Designing a minibinder against an Actinoplanes anti-sigma factor antagonist

The binder covers a patch of helices and loops on an anti-sigma factor antagonist from Actinoplanes, where methionine, leucine and valine side chains lie among polar ones. The binder is a minibinder of 89 residues. All structures and effects on binding described here come from calculation, and none from experiment.

Target: MDFGCTIERHDDRVVIVPEGDIDADSAGALRQVLRQAVETPGFTVLEVDLGRVSFLDSTGLGVFVAARKAAQSRNHTFRLTNPGPMVRMLLQVTNLEETLTGEPATKP

Starting binder: NSSAESEFDFDSEEAALIFEFARHVYQLAREFRDNKEKAREAVEEYVKAYRRDHPDHPFDLKDLVERLKKKPYDDPVYERMIEILESLV

Co-folded model of the target and the binder:
Amino acid sequence: MDFGCTIERHDDRVVIVPEGDIDADSAGALRQVLRQAVETPGFTVLEVDLGRVSFLDSTGLGVFVAARKAAQSRNHTFRLTNPGPMVRMLLQVTNLEETLTGEPATKP
Amino acid sequence: NSSAESEFDFDSEEAALIFEFARHVYQLAREFRDNKEKAREAVEEYVKAYRRDHPDHPFDLKDLVERLKKKPYDDPVYERMIEILESLV
């Protein structure tokens, strides 16, 4: 499956919509797109819509963590949206769900 | 420890191993979703092989199960994965 990336712009928000597998082969292209989005003036919110992502490995996860750190250093918001069931599980087991999706953890 | 390491828990060797372990178990449970016994056998075989291949760096399977149970999802593959792993704790 070919990797692709669509960029949507809404006022102060940029939404990146990757498509396909996010792995070592596609990580470089995704990293570049996210870096440019974080560095673009006029945008304070960066979202990555995972609704079309079919596969994510640890390399791809690292790209998102780096993008979040870059956005945070500029006092901007970063969040992942629409993760599928497997990706949600993976975020949970690595304790990154709240960090990367912006959803607060509720402890029992 | 350095603040970089504490901020990059997912970049540690252990976090990467947990990520790939959990992904593989989910994929096995999904592959055999129509056969509970076969799903269990496949996951048990994988866990056994994994422990043999990583004798010095086992993550805590009990802790992984607790992380999985923190936020239940309406996903039967996810529920099956938890059930199987819990039986192996």
């Amino acid at each position: 499956m070919d990797f692709g990336c669509t960029i949507e712009r809404h006022d102060d928000r940029v939404v990146i919509v990757p498509e396909g597998d996010i792995d070592a082969d596609s990580a470089g292209a995704l990293r570049q797109v996210l870096r440019q989005a974080v560095e673009t003036p006029g945008f304070t919110v960066l979202e990555v819509d995972l609704g079309r992502v079919s596969f994510l490995d640890s390399t791809g996860l690292g790209v998102f963590v780096a993008a979040r750190k870059a956005a945070q250093s500029r006092n901007h918001t970063f969040r992942l949206t629409n993760p599928g069931p497997m990706v949600r599980m993976l975020l949970q087991v690595t304790n990154l769900e709240e960090t990367l999706t912006g959803e607060p953890a509720t402890k029992p | 420890n350095s603040s970089a390491e504490s901020e990059f828990d997912f970049d540690s060797e252990e976090a990467a191993l947990i990520f790939e372990f959990a992904r593989h178990v989910y994929q096995l449970a999904r592959e055999f979703r129509d056969n509970k016994e076969k799903a269990r056998e496949a996951v048990e075989e994988y866990v056994k092989a994994y422990r043999r291949d990583h004798p010095d760096h086992p993550f805590d399977l009990k802790d992984l199960v607790e992380r999985l149970k923190k936020k239940p999802y309406d996903d039967p593959v996810y529920e099956r994965m938890i059930e199987i792993l819990e039986s192996l704790v």

Every substitution is in the binder. Each mutant is built from and compared with the reference, the best design so far, which is initially the starting binder.

1. Binder Glu20, in helix 2, hydrogen-bonds to the side chain and backbone of target Ser58. What does shortening it with E20D do? Result: The substitution is predicted to be harmless, and the reference stays. Asp20 keeps these bonds, so the shorter acid apparently reaches far enough.

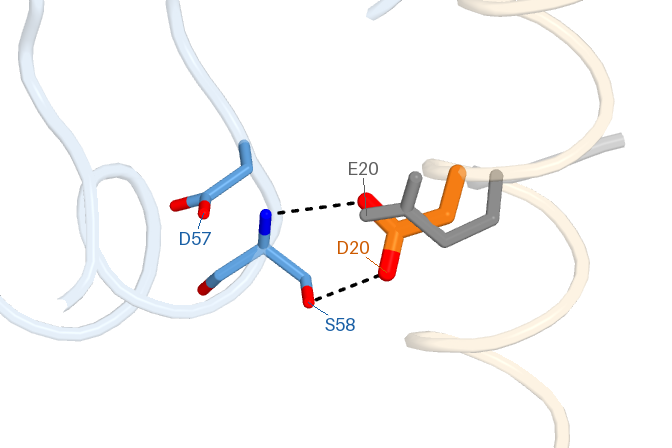
E20D beside target Asp57 and Ser58, with the old side chain gray, the new one orange and target residues blue. In every panel, a dashed line is a polar contact in that particular model; the discussion ignores those that don't recur across predictions.

2. In a binder loop, Phe8 has no steady target contact, while Phe10 rests on target Leu61 and Leu96. How do F8Y and F10M fare together? Result: The pair is predicted to be tolerated, without displacing the reference. Tyr8 reaches target Thr94 and Asn95, and Met10 keeps the leucines and adds Ser58. More contact need not mean a better design.

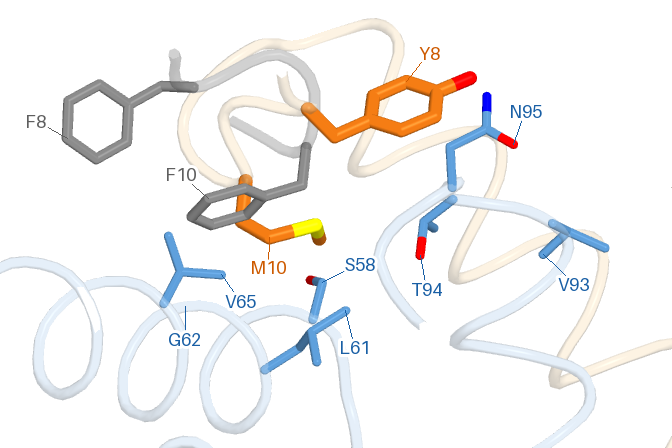
F8Y and F10M near target Ser58, Leu61, Thr94 and Asn95.

3. Binder Tyr78, in helix 5, lies against target Met89 and hydrogen-bonds to Gln92. What follows from Y78R? Result: The modelled interface improves greatly, and this mutant becomes the reference. Arg78 keeps both interactions, as its long stem and hydrogen-donating tip allow, while binder Arg67 and Leu68 lose backbone hydrogen bonds to Gln92. These contacts do not explain the gain.

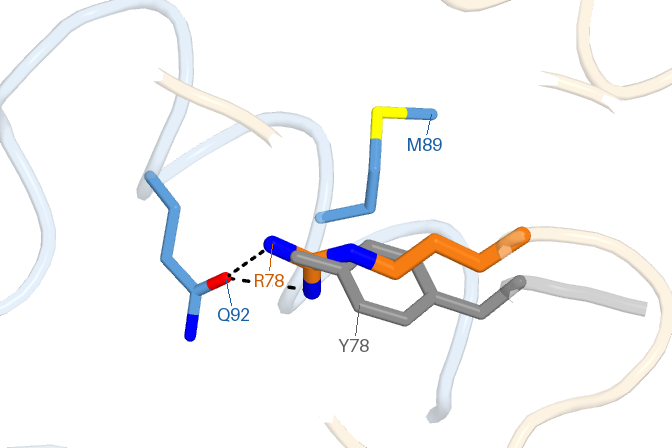
Y78R with target Met89 and Gln92.

4. Binder Glu7, in helix 1, touches target Ala66. Does removing its charge with E7Q matter? Result: The modelled interface holds level, so the reference stands. Gln7 has no lasting contact, suggesting that the touch on Ala66 contributes little.

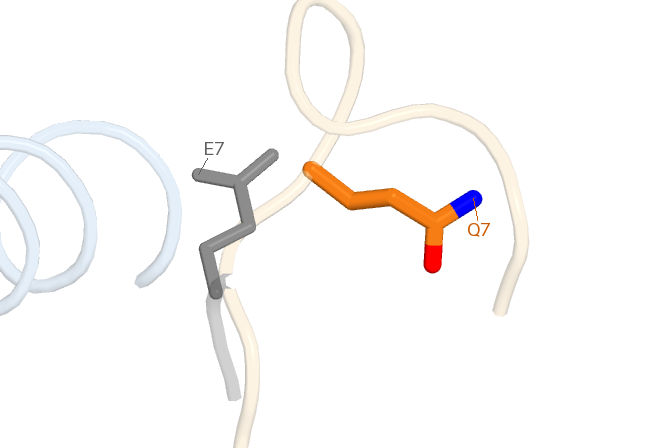
E7Q, with the old binder laid onto the new pose and no target residue close enough to draw.

5. Binder Glu20 still bonds to the side chain and backbone of target Ser58. What happens with a ring there, in E20H? Result: The change is predicted to be tolerated but is not kept. His20 retains only the side-chain bond, and smaller contacts rearrange elsewhere. An acid seems not to be essential here.

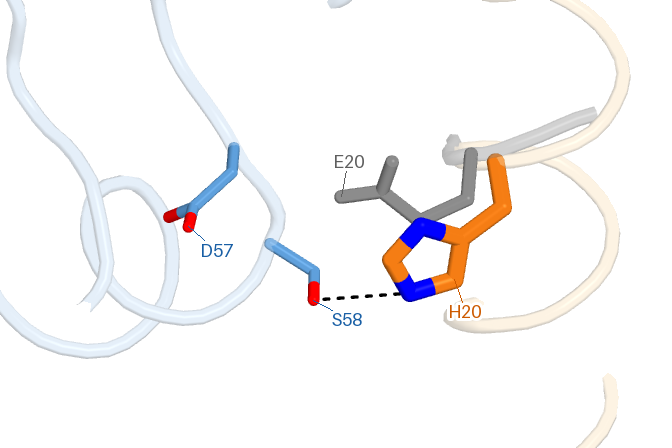
E20H next to target Asp57 and Ser58.

6. Binder Phe19, in helix 2, covers target Leu56, Asp57, Ser58, Leu61, Leu90 and Thr94, and Met81, in helix 5, meets Met89. What do F19E and M81F do? Result: The pair is predicted to be severely damaging and is discarded. The binder shifts, Glu19 touches only Asp57 and Leu90, and binder Glu20 loses its bonds to Ser58. Phe81 still meets Met89. Placing an acid among leucines and beside an aspartate is a likely cause, though neither substitution is tested alone.

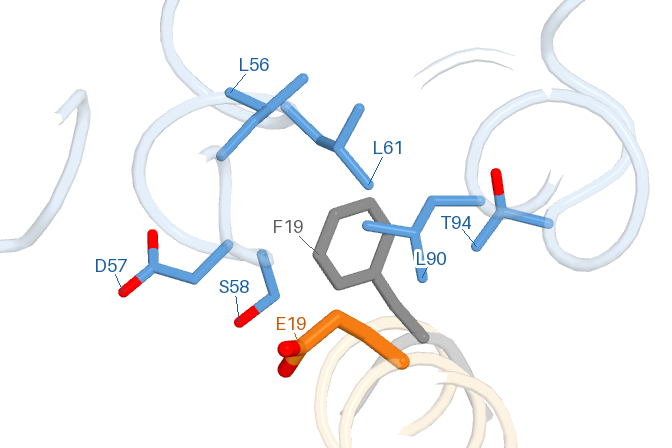
F19E among target Leu56, Asp57, Ser58, Leu61, Leu90 and Thr94.

7. Binder Lys71, in a loop, touches target Gln92 and forms salt bridges with Glu97 and Glu98; Glu20 bonds to Ser58. How does K71Y perform with E20D? Result: The combination is predicted to be advantageous and becomes the reference. Asp20 preserves the bonds to Ser58, while Tyr71 trades the salt bridges for packing on Gln92, Ala105, Thr106 and Lys107. Since E20D alone was neutral in an earlier background, position 71 is the likelier source, perhaps because an uncharged residue sits more easily near target Lys107.

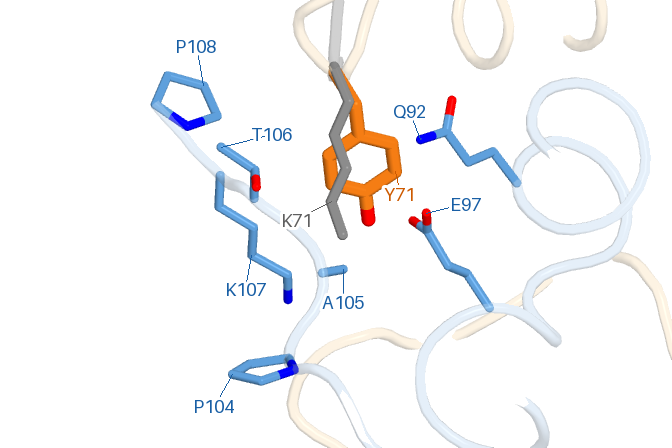
K71Y with target Gln92, Glu97 and the stretch from Pro104 to Pro108.

8. Binder Leu68, in helix 4, presses on target Met89 and Val93. Loop residue Pro72 touches Thr106 and makes a backbone hydrogen bond to Arg88. What is the effect of L68F with P72S? Result: The modelled interface deteriorates, and the reference is retained. Ser72 bonds to the Thr106 backbone and touches Pro108. Phe68 keeps the leucine's partners, but binder Leu64 loses Val93. The ring may crowd its neighbour, or the loop may miss proline's rigidity.

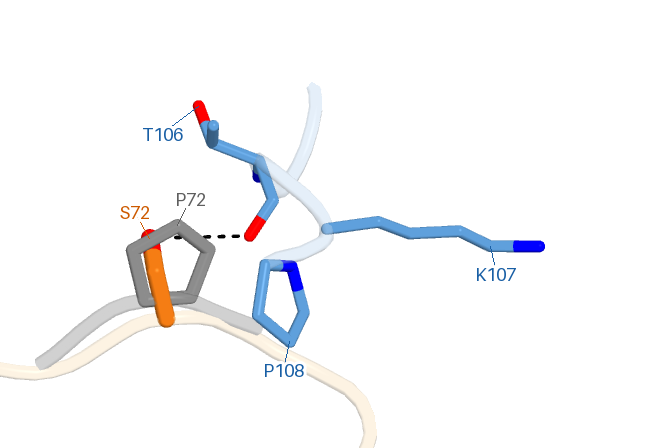
P72S alongside target Thr106, Lys107 and Pro108.

9. Binder Phe8 makes no persistent contact with the target. What comes of F8T? Result: It is predicted to be harmless, leaving the reference in place. Thr8 also stays clear, so the interface seems to have no use for the ring.

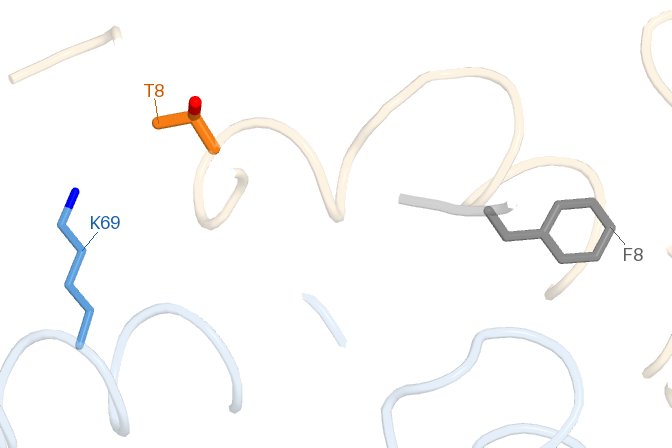
F8T near target Lys69, with the old binder laid onto the new pose.

10. In binder helix 2, Phe19 spans the target patch around Leu61 and Leu90, and Arg23 lies on Phe55, Asp57, Met86 and Leu90. What if both shrink, through F19V and R23A? Result: The pair is predicted to be helpful and is carried forward as the reference. Val19 holds Asp57, Ser58, Leu61 and Leu90, and Ala23 holds Phe55 and Leu90. Further along, binder Tyr26 gains Pro85 and Arg30 bonds to the Ser54 backbone. Small nonpolar side chains may let the helix settle closer, but the credit cannot be divided between them.

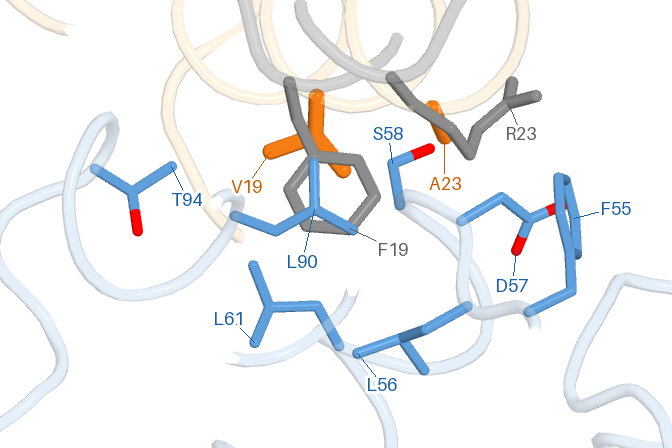
F19V and R23A facing target Phe55, Asp57, Ser58, Leu61 and Leu90.

11. Binder Glu7 is now out of contact, and Arg30, in helix 2, bonds to the backbone of target Ser54. How do E7L and R30E turn out? Result: The modelled interface is about as good as before, and the reference remains. Neither new residue engages the target, so the Ser54 bond appears dispensable.

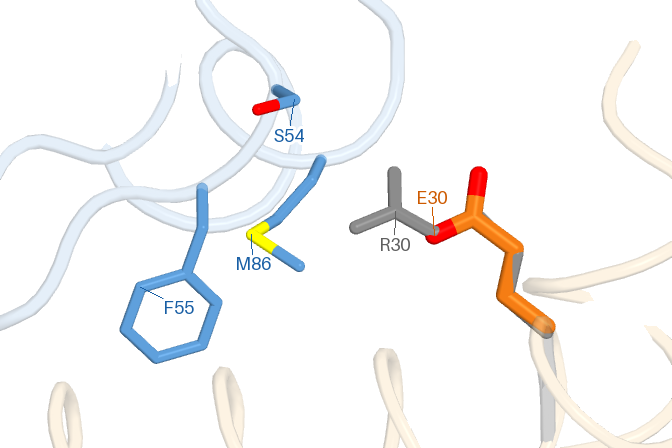
R30E near target Ser54, Phe55 and Met86.

12. Binder Phe8 lacks a steady partner in this reference too. What does F8T do in this background? Result: Again it is predicted to be tolerated and is not adopted. Thr8 finds no partner, consistent with a position outside the interface.

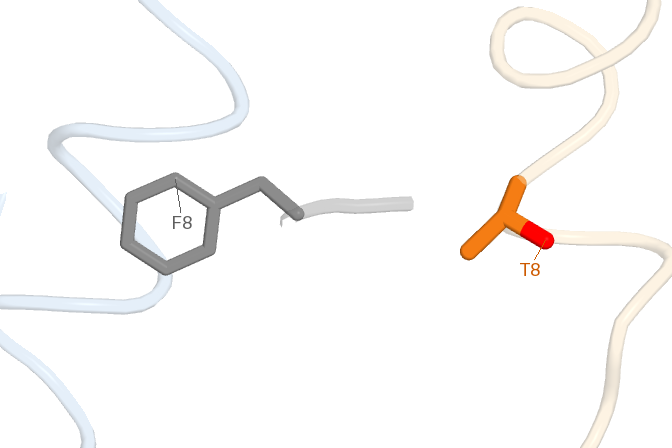
F8T, with the old binder laid onto the new pose and no target residue within drawing range.

13. Binder Ile18, in helix 2, has no stable target contact at this stage. Does its isomer, in I18L, make a difference? Result: The swap is predicted to be harmless; the reference is unchanged. Leu18 reaches target Val93 and binder Ala22 regains Met89, but this packing seems to add little.

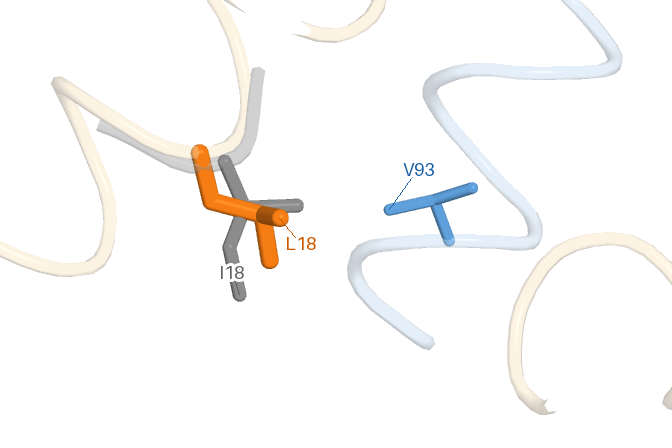
I18L beside target Val93.

14. Binder Leu68 sits on target Met89 and Val93. How does L68M compare? Result: The modelled interface neither improves nor deteriorates, so Leu68 stays. Met68 has the same partners, probably because it is similarly sized and nonpolar.

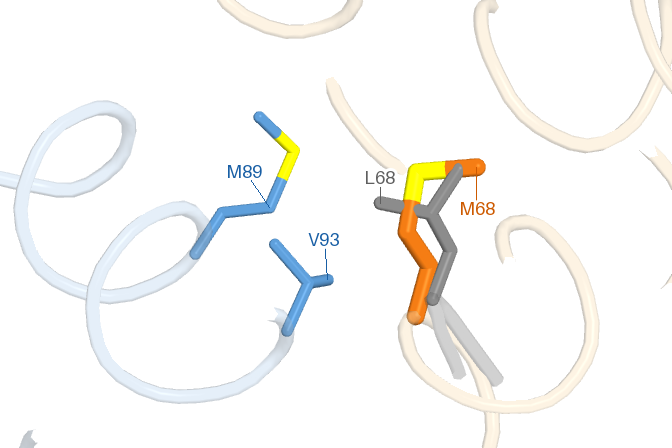
L68M against target Met89 and Val93.

15. Binder Leu64 and Leu68, both in helix 4, share target Val93, and Leu68 also meets Met89. What follows from L64I with L68A? Result: The pair is predicted to be harmful and is dropped. Both new residues only graze Val93, and Ala68 misses Met89. Lost nonpolar packing is the probable cause, although the share of each substitution is unknown.

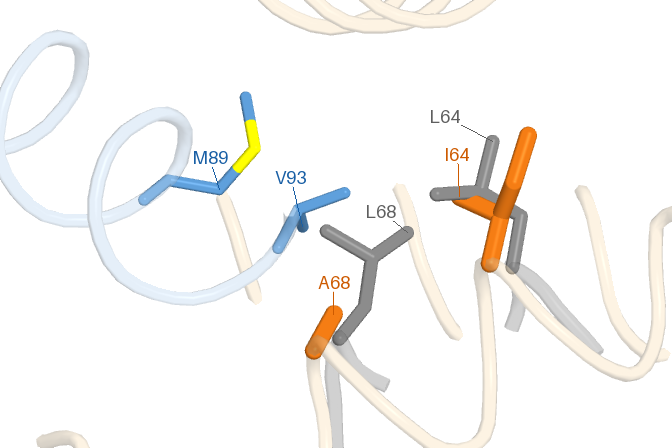
L64I and L68A opposite target Met89 and Val93.

16. Binder Ala15, in helix 2, has no regular contact, and Lys70, in helix 4, lies near the like charge of target Lys107. What do A15F and K70L bring? Result: They are predicted to be tolerated, and the reference holds. Phe15 reaches target Leu61 and Thr94, and Leu70 removes the charge pairing without making contact. The contacts do not explain why no gain follows.

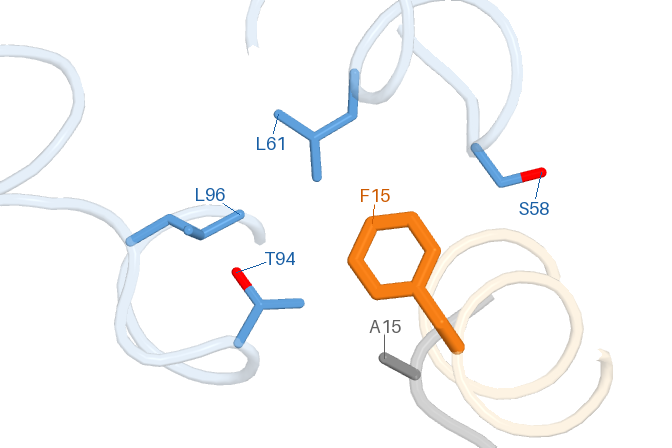
A15F near target Ser58, Leu61, Thr94 and Leu96.

17. Binder Asp20 bonds to target Ser58 close to Asp57, and Ala22, also in helix 2, brushes Met89 and Leu90. What happens when both grow, with D20Y and A22I? Result: The modelled interface deteriorates sharply, and the mutant is set aside. Ile22 packs on Met89, Leu90 and Val93, but Tyr20 loses the Ser58 bonds, which even histidine partly kept. Binder Ala23 loses Leu90 and Leu64 loses Val93. Bulk at either position may prop the helix away from the target.

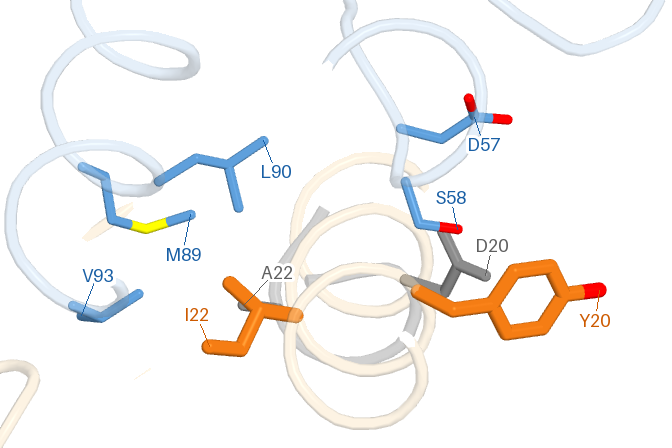
D20Y and A22I with target Asp57, Ser58, Met89, Leu90 and Val93.

18. Binder loop residue Asp9 has no consistent contact, whereas Tyr71 lies on target Gln92, Ala105, Thr106 and Lys107. How do D9Q and Y71S fare? Result: The pair is predicted to be harmless, and the reference carries on. Gln9 stays clear, and Ser71 replaces the ring's packing with a hydrogen bond to Gln92. The earlier gain may therefore owe more to removing lysine than to adding a ring.

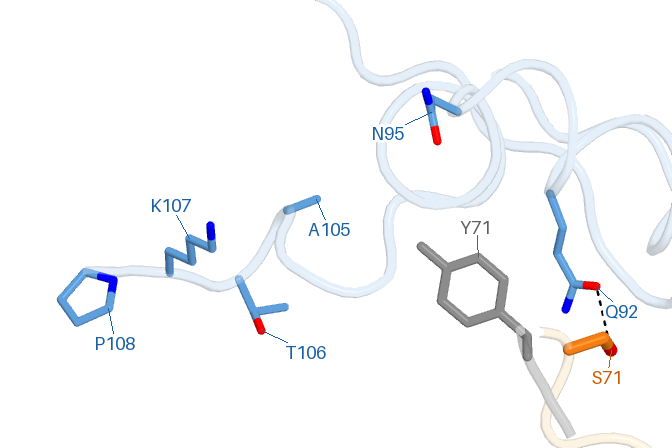
Y71S with target Gln92, Asn95 and Ala105 to Pro108.

19. Binder Asp9 remains without a target partner. What does removing its side chain with D9G do? Result: The modelled interface is essentially unaffected, and the reference is kept. Gly9 makes no steady contact either, suggesting that this loop position is permissive.

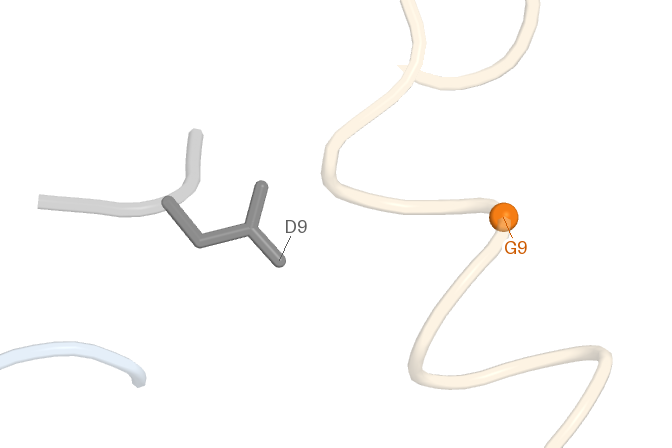
D9G, with the old binder laid onto the new pose and no target residue near enough to show.

The best design is mutant 10, carrying F19V, E20D, R23A, K71Y and Y78R. Its modelled interface is confidently placed and far better than that of the starting binder.

Final binder: NSSAESEFDFDSEEAALIVDFAAHVYQLAREFRDNKEKAREAVEEYVKAYRRDHPDHPFDLKDLVERLKKYPYDDPVRERMIEILESLV

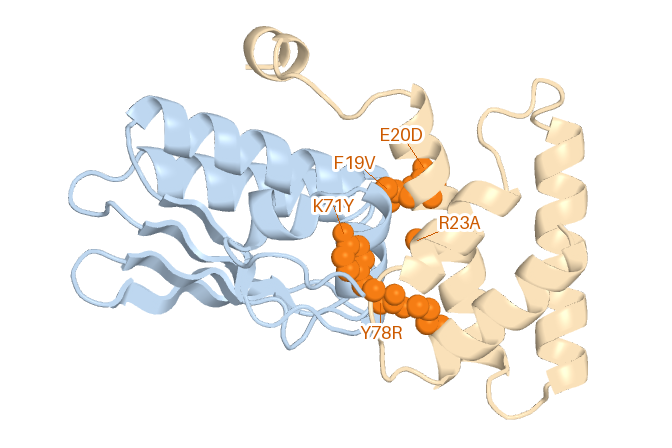
The final complex, with the target pale blue, the binder pale orange and side chains that differ from the start as orange spheres.

The predictions favor a binder that covers the target's nonpolar patch with closely fitted side chains. On helix 2, that means compact Val19 and Ala23 over target Leu61, Leu90 and Phe55, with Tyr26 on Met86 and Met89. Position 20 suits a residue that hydrogen-bonds to target Ser58: aspartate, glutamate or histidine. On helix 4, leucine at 64 and leucine or methionine at 68 cover target Val93 and Met89. Arginine at 78, against target Met89 and Gln92, gives the clearest predicted gain from a single substitution, and position 71 does well with uncharged tyrosine or serine beside Gln92. Binder positions 7 to 9 appear to matter little.

The changes to avoid are inferred from paired substitutions, so each is a suspect only: an acid at 19, added bulk at 20 and 22, a ring at 68 with loss of Pro72, and reduced packing from 64 and 68 onto target Val93.